The target is the HP domain of human actin-binding LIM protein 3: MREYKIYPYELLLVTTRGRNRLPKDVDRTRLERHLSQEEFYQVFGMTISEFDRLALWKRNELKKQARLF

The starting binder is a nanobody: QWQLVESGGGLVQAGGSLRLSCTASGRISDLLNTGWYRQTAGNEREWVAYILGGGQIVYADSVKGRFTISRDNAKNTVYLQMNSLKPEDTAVYYCAALRLERRRPGGISFTQSWGQGTPVTVSS

The predicted pose of the binder on its target:
Amino acid sequence: MREYKIYPYELLLVTTRGRNRLPKDVDRTRLERHLSQEEFYQVFGMTISEFDRLALWKRNELKKQARLF
Amino acid sequence: QWQLVESGGGLVQAGGSLRLSCTASGRISDLLNTGWYRQTAGNEREWVAYILGGGQIVYADSVKGRFTISRDNAKNTVYLQMNSLKPEDTAVYYCAALRLERRRPGGISFTQSWGQGTPVTVSS
């Protein structure tokens, strides 16, 4: 699905048993895309355009730090 | 830690309405998210409605079209207007807030706070 339904950050957090907590309609490989533009900036400290220019390993590191990996 | 106080719960007949309020000890404009969860006996809390930091609103499918979330930043209060209530809406309703706290170095930290809960009973 190209269109991502927006969810609050805390509903997208990956925990030890996060499967039961994630909304059914999220892309589990791209949880960060379910953030609003404003929340994306608050969580990562950069815009999605800036984030997309980072190397894959760095994007994954930032997602892990934000508990979205 | 932020303090959140819910009010407005009670007993109401099916088809009726209730308005829940949640007053915060700090400025709600400083929060990443504010919203409502509910919990029935024997189950985990489920999300109901949120206001995101930028003002975007998200509802759970089960309440969309019947519930309306809003906030009054001057009063540090978040509201949940519940219309067309059904017996399955019976639950304890909790106000929730998330504050983002960035740490340097070492990444991001955040704190989620909960109110005490306000019970809502919808009789058939």
């Amino acid at each position: 699905m190209r269109e991502y339904k927006i969810y609050p950050y805390e509903l997208l957090l990956v925990t030890t048993r996060g499967r039961n907590r994630l909304p059914k309609d999220v892309d589990r490989t791209r949880l960060e895309r379910h953030l609003s533009q404003e929340e994306f900036y608050q969580v990562f400290g950069m815009t999605i355009s800036e984030f997309d220019r980072l190397a894959l390993w760095k994007r994954n590191e930032l997602k892990k730090q934000a508990r979205l990996f | 830690q932020w303090q959140l106080v819910e009010s407005g719960g009670g007993l109401v007949q099916a088809g009726g309405s209730l308005r829940l309020s949640c007053t915060a000890s700090g400025r709600i404009s400083d929060l990443l998210n504010t919203g409502w969860y509910r919990q029935t006996a024997g189950n985990e809390r489920e999300w109901v409605a949120y206001i995101l930091g930028g003002g975007q609103i998200v509802y759970a499918d089960s309440v969309k079209g019947r519930f309306t979330i809003s906030r009054d930043n001057a009063k540090n209060t978040v509201y949940l207007q519940m219309n067309s209530l059904k017996p399955e809406d019976t639950a304890v309703y909790y106000c929730a807030a998330l504050r983002l706290e960035r740490r340097r170095p070492g990444g991001i930290s955040f704190t989620q706070s909960w109110g005490q809960g306000t019970p809502v009973t919808v009789s058939s």

The site includes the target's stretch from K5 to L11, where hydrophobic side chains flank the acidic E10, and a helix bearing E38, E39, Q42 and V43, with Q65 and A66 nearby. Residues are numbered sequentially along each chain, without an antibody scheme. Nothing here is measured in a lab: every structure and every outcome is computed by a predictive model. Each candidate is built on, and compared with, the best design so far, called the baseline.

What happens when the binder's CDR2 glycine gains a side chain through G54N? The mutation is predicted to be tolerated, with no gain, so the baseline stands. G54 hydrogen-bonds to the target's E38 through its backbone, and N54 bonds to the same partner. Contacts come and go elsewhere, but the local exchange looks even.

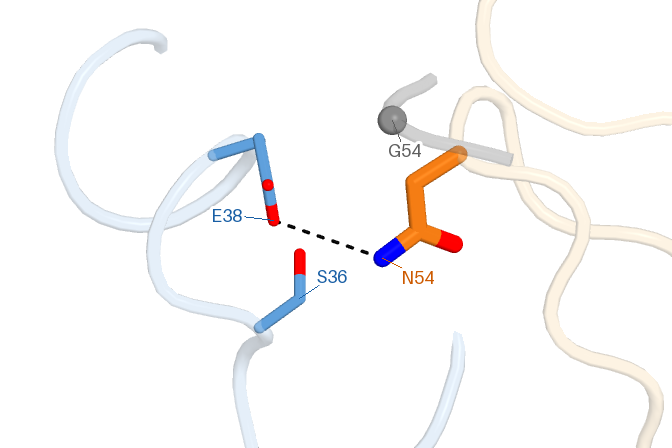
G54N beside the target's S36 and E38, with the old side chain in gray, the new one in orange and target residues in blue. Here and below, any dashes link polar atoms that lie close in one sampled model; some don't hold up in repeat predictions, and the text doesn't count them.

Does removing a positive charge from CDR3 with R102N matter? The model finds binding about as likely as before, and the mutation is not kept. R102 has no stable target contact to lose in this baseline. The candidate cannot be placed reliably on the target, however, so what the asparagine does is unknown.

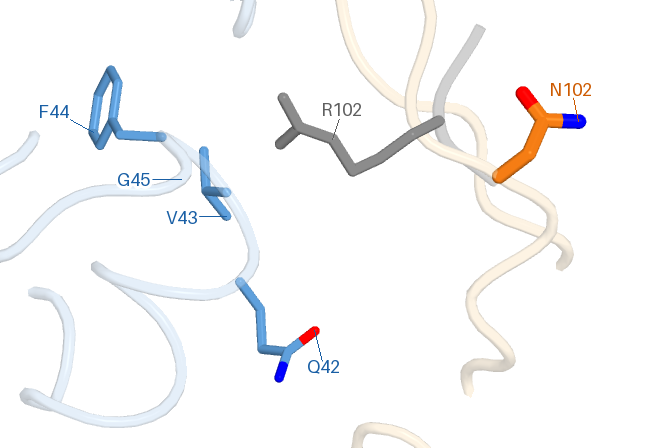
R102N with the target's Q42, V43, F44 and G45.

Can one small polar residue replace another, as with N33S in CDR1? This is predicted to weaken binding, and the asparagine stays. Its amide hydrogen-bonds to both E10 and E39 of the target, linking two parts of the site. Serine may be too short to reach both, although the candidate's pose is too uncertain to show it.

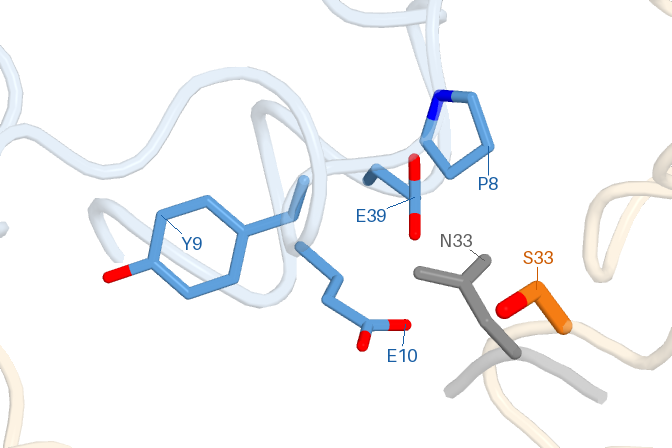
N33S with the target's P8, Y9, E10 and E39.

What about shortening CDR3 side chains with L100V and R104S? The pair is computed to be neutral and is set aside. L100 rests against the target's Q42, whereas V100 finds no lasting partner, and position 104 has none before or after. The leucine's contact apparently contributes little here.

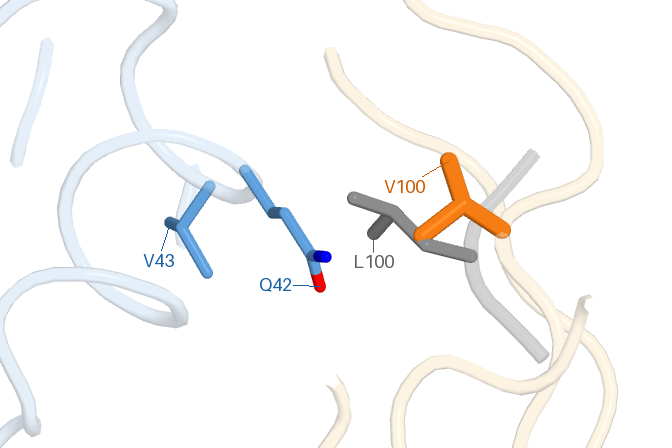
L100V near the target's Q42 and V43.

Suppose L100V comes instead with G53V in CDR2 and L98F in CDR3: what then? The combination is predicted to boost binding, and all three mutations enter the baseline. V53 lies against the target's E38, which glycine only grazes. F98 keeps the leucine's contact with the target's E10 but gives up Y9, while V100 trades the target's Q42 for Y9, E39 and V43.

Elsewhere, the binder's R102 settles against the target's V43 and F44, and the binder's L32 loses its partners. Better burial of the helix's nonpolar surface may explain the gain, but no single mutation can claim it. Notice how differently V100 behaves in new company.

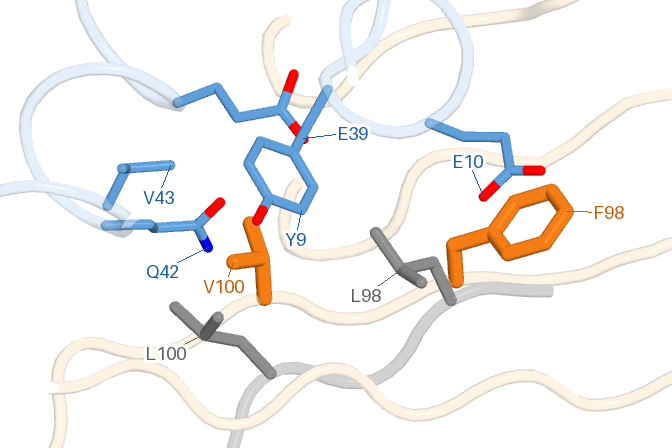
L100V and L98F among the target's Y9, E10, E39, Q42 and V43.

How does the binder respond to added hydroxyls, from L31S in CDR1 and F110Y in CDR3? Predicted binding hardly moves, and the baseline is unchanged. L31 only brushes the target's Q42, while S31 makes a backbone hydrogen bond to it. Y110 covers the target's Y9, E10 and L13, as phenylalanine does. New polar contacts elsewhere may be offset by packing lost at the binder's Y50 and V100.

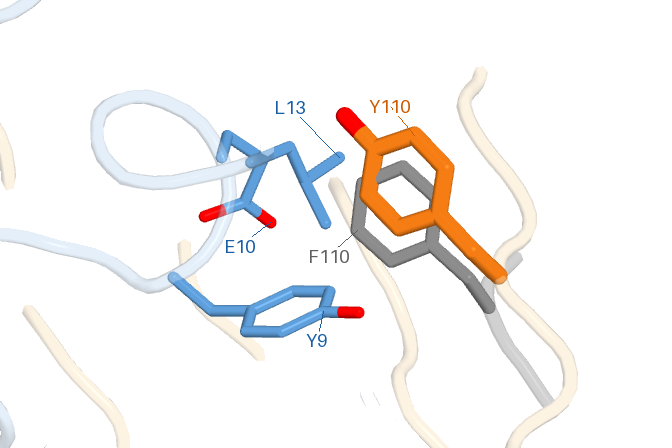
F110Y with the target's Y9, E10 and L13.

What do G106T and I108L do in CDR3? They are predicted to be tolerated without benefit, and are not adopted. Threonine leans on the target's Q65, which glycine scarcely reaches, and leucine adds the target's Y9 and V43 to the isoleucine's contact with A66. Broader contact does not always improve a prediction.

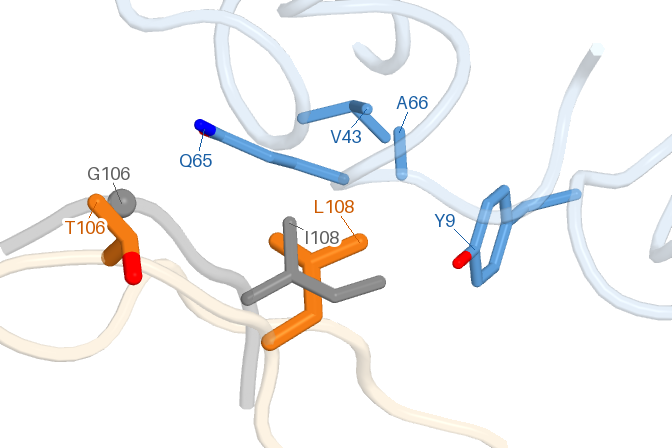
I108L and G106T with the target's Y9, V43, Q65 and A66.

And if F110Y is paired with L52V in CDR2? This candidate is more likely to bind, by the model, and becomes the baseline. V52 retains the leucine's contact with the target's P8, while Y110 keeps the target's Y9 and E10 but lets go of L13. Backbone hydrogen bonds appear from the binder's V53 to the target's S36, and from its V100 to the target's Q42. The shorter valine may let CDR2 sit closer, but L52V is not tested alone, so the credit belongs to the pair.

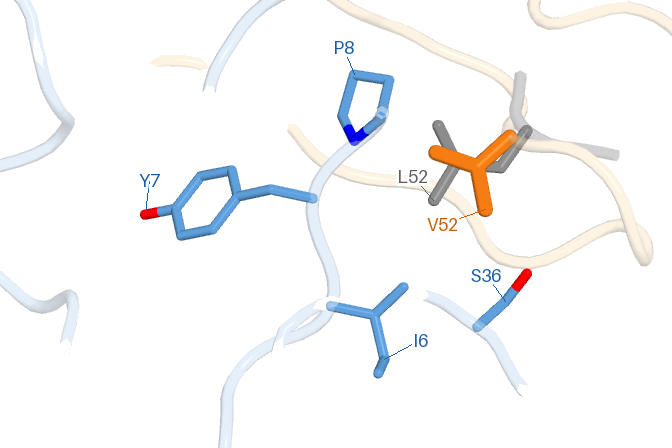
L52V with the target's I6, Y7, P8 and S36.

What comes of bringing L31S and I108L together on this baseline? The pairing is computed to be favorable, and both are carried forward. Position 31 skims the target's Q42 before and after, while L108 keeps the isoleucine's contacts with the target's V43 and A66 and loses Y9. These contacts do not explain the gain. Each mutation has appeared in a neutral candidate, which suggests that context matters.

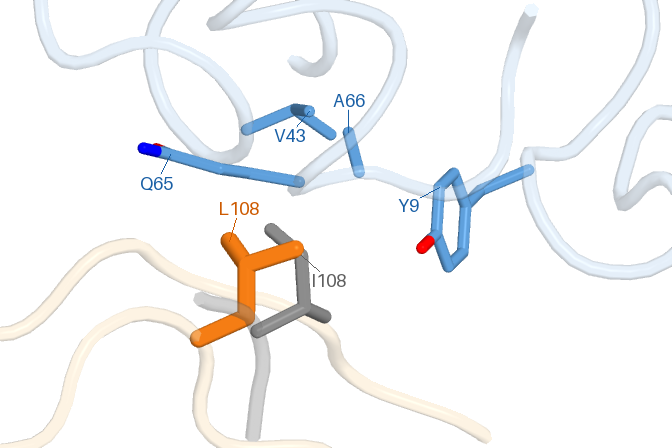
I108L with the target's Y9, V43, Q65 and A66.

How does N33S fare now that its surroundings have changed? It is again predicted to diminish binding, so N33 remains. The asparagine touches the target's P8 and hydrogen-bonds to E10 and E39, whereas serine keeps only the bond to E10. The binder's V100 also loses its hold on the target's E39, Q42 and V43. New contacts between the binder's Y50 and the target's E10 apparently cannot compensate, supporting the idea that the bridge between the glutamates matters.

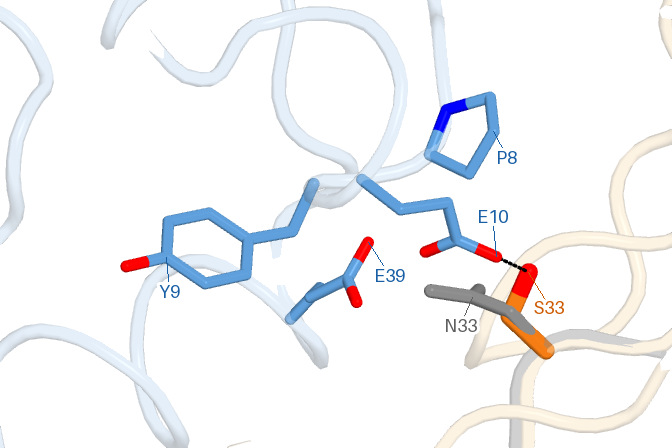
N33S in its new surroundings, with the target's P8, Y9, E10 and E39.

What follows from a more polar surface, with Y50H and V53D in CDR2 and Y110N in CDR3? The set is predicted to be severely damaging and is dropped. In the baseline, Y50 covers the target's P8 and L11, V53 meets its S36, E38 and E39, and Y110 lies on its Y9 and E10. The candidate has no dependable pose. Shrinking the tyrosines probably sacrifices packing, and aspartate may be repelled by the glutamates, but these effects cannot be separated.

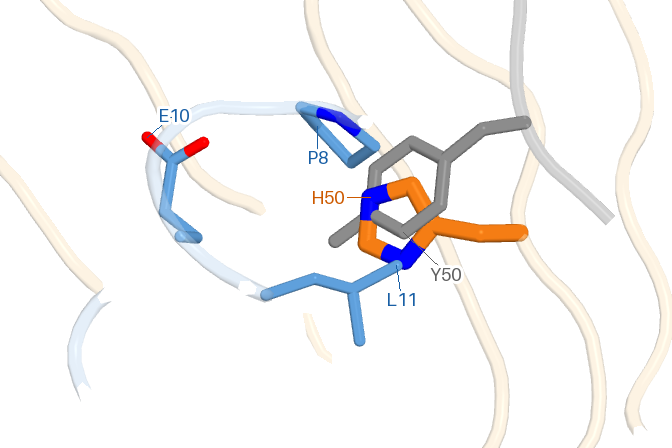
Y50H with the target's P8, E10 and L11.

Does trimming a CDR1 leucine with L32A make a difference? It is predicted to be slightly advantageous and joins the baseline. Neither residue holds a persistent contact with the target, and the binder's V53 loses its packing against the target's E39. The contacts offer no clear reason for this small gain.

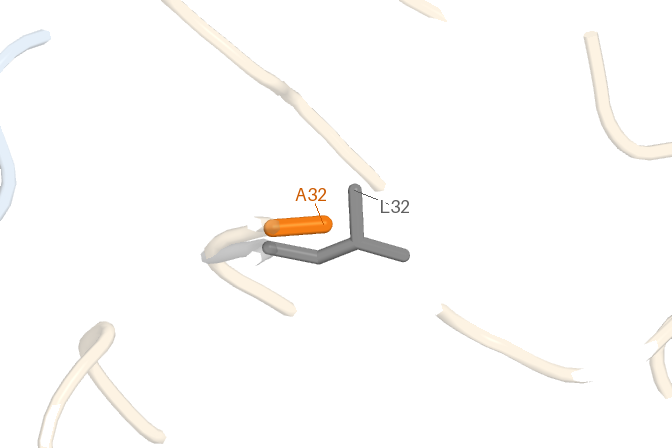
L32A, with no target residue close enough to be drawn.

What about trimming with V52A and Q56S in CDR2, plus T111S in CDR3? By the model, this candidate is far less likely to bind, and the baseline holds. V52 sits against the target's Y7 and P8, and Q56 against its I6, but their replacements keep none of these contacts. Position 111 has no regular partner either way. The pose shifts, and the binder's N33 loses its bond to the target's E39 as framework residues meet the target's G18, R19 and N20. CDR2 packing plausibly sets the orientation, though no mutation is isolated.

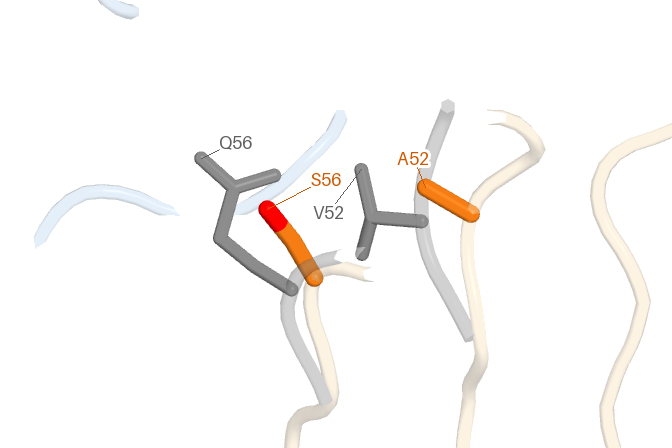
V52A and Q56S, with the old binder laid onto the new pose and no target residue close enough to be drawn.

How does T111S behave alongside R103V, also in CDR3? The computed effect is neutral, and neither is kept. Both positions lack sustained target contact before and after, and a new salt bridge from the binder's D61 to the target's K24 brings no evident benefit. Since T111S is tolerated here, the CDR2 mutations are the likelier cause of the previous loss.

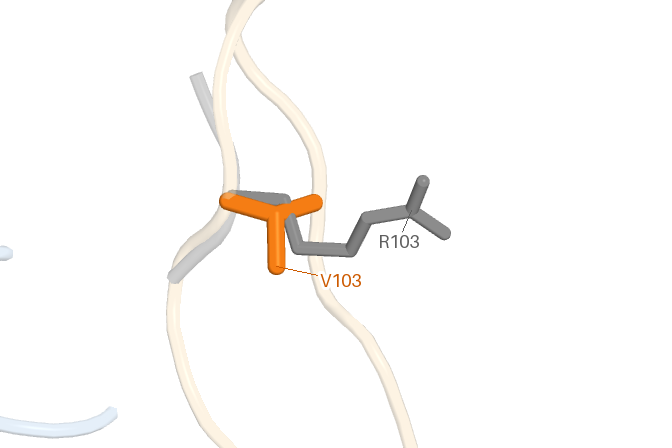
R103V, with no target residue near enough to be drawn.

The best design carries L31S, L32A, L52V, G53V, L98F, L100V, I108L and F110Y. Its interface is modelled with confidence, and it is predicted to be far more likely to bind than the starting nanobody.

Its sequence is: QWQLVESGGGLVQAGGSLRLSCTASGRISDSANTGWYRQTAGNEREWVAYIVVGGQIVYADSVKGRFTISRDNAKNTVYLQMNSLKPEDTAVYYCAAFRVERRRPGGLSYTQSWGQGTPVTVSS

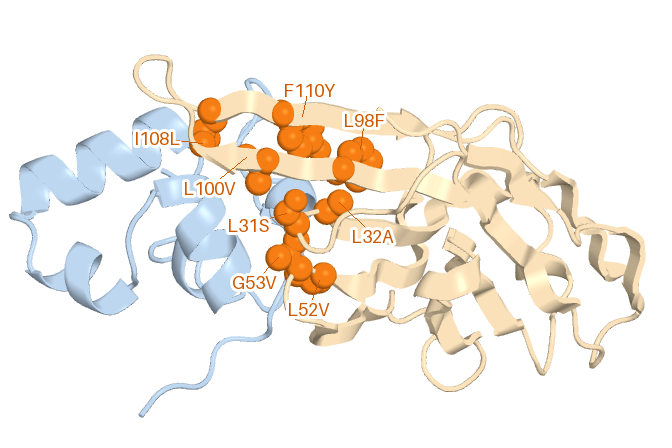
The whole final complex, with the target in pale blue, the binder in pale orange and side chains that differ from the start as orange spheres.

So what does this target want from a binder? The predictions favor an asparagine at binder position 33, bridging the target's E10 and E39, with largely nonpolar packing around it. Along the target's I6 to L11, they favor the aromatic W47, Y50, F98 and Y110, together with V52 and a side chain with glutamine's reach at 56. Against the target's E38 to V43, they favor compact valines at 53 and 100 and a leucine at 108, supported by backbone hydrogen bonds from binder positions 31, 100 and 102 to the target's Q42. Alanine suffices at binder position 32.

Most of these preferences rest on combined mutations or on modelled contacts alone. The predictions argue against serine at 33, against shrinking 52 and 56 together, and against combining an acid at 53 with smaller polar replacements for the tyrosines at 50 and 110.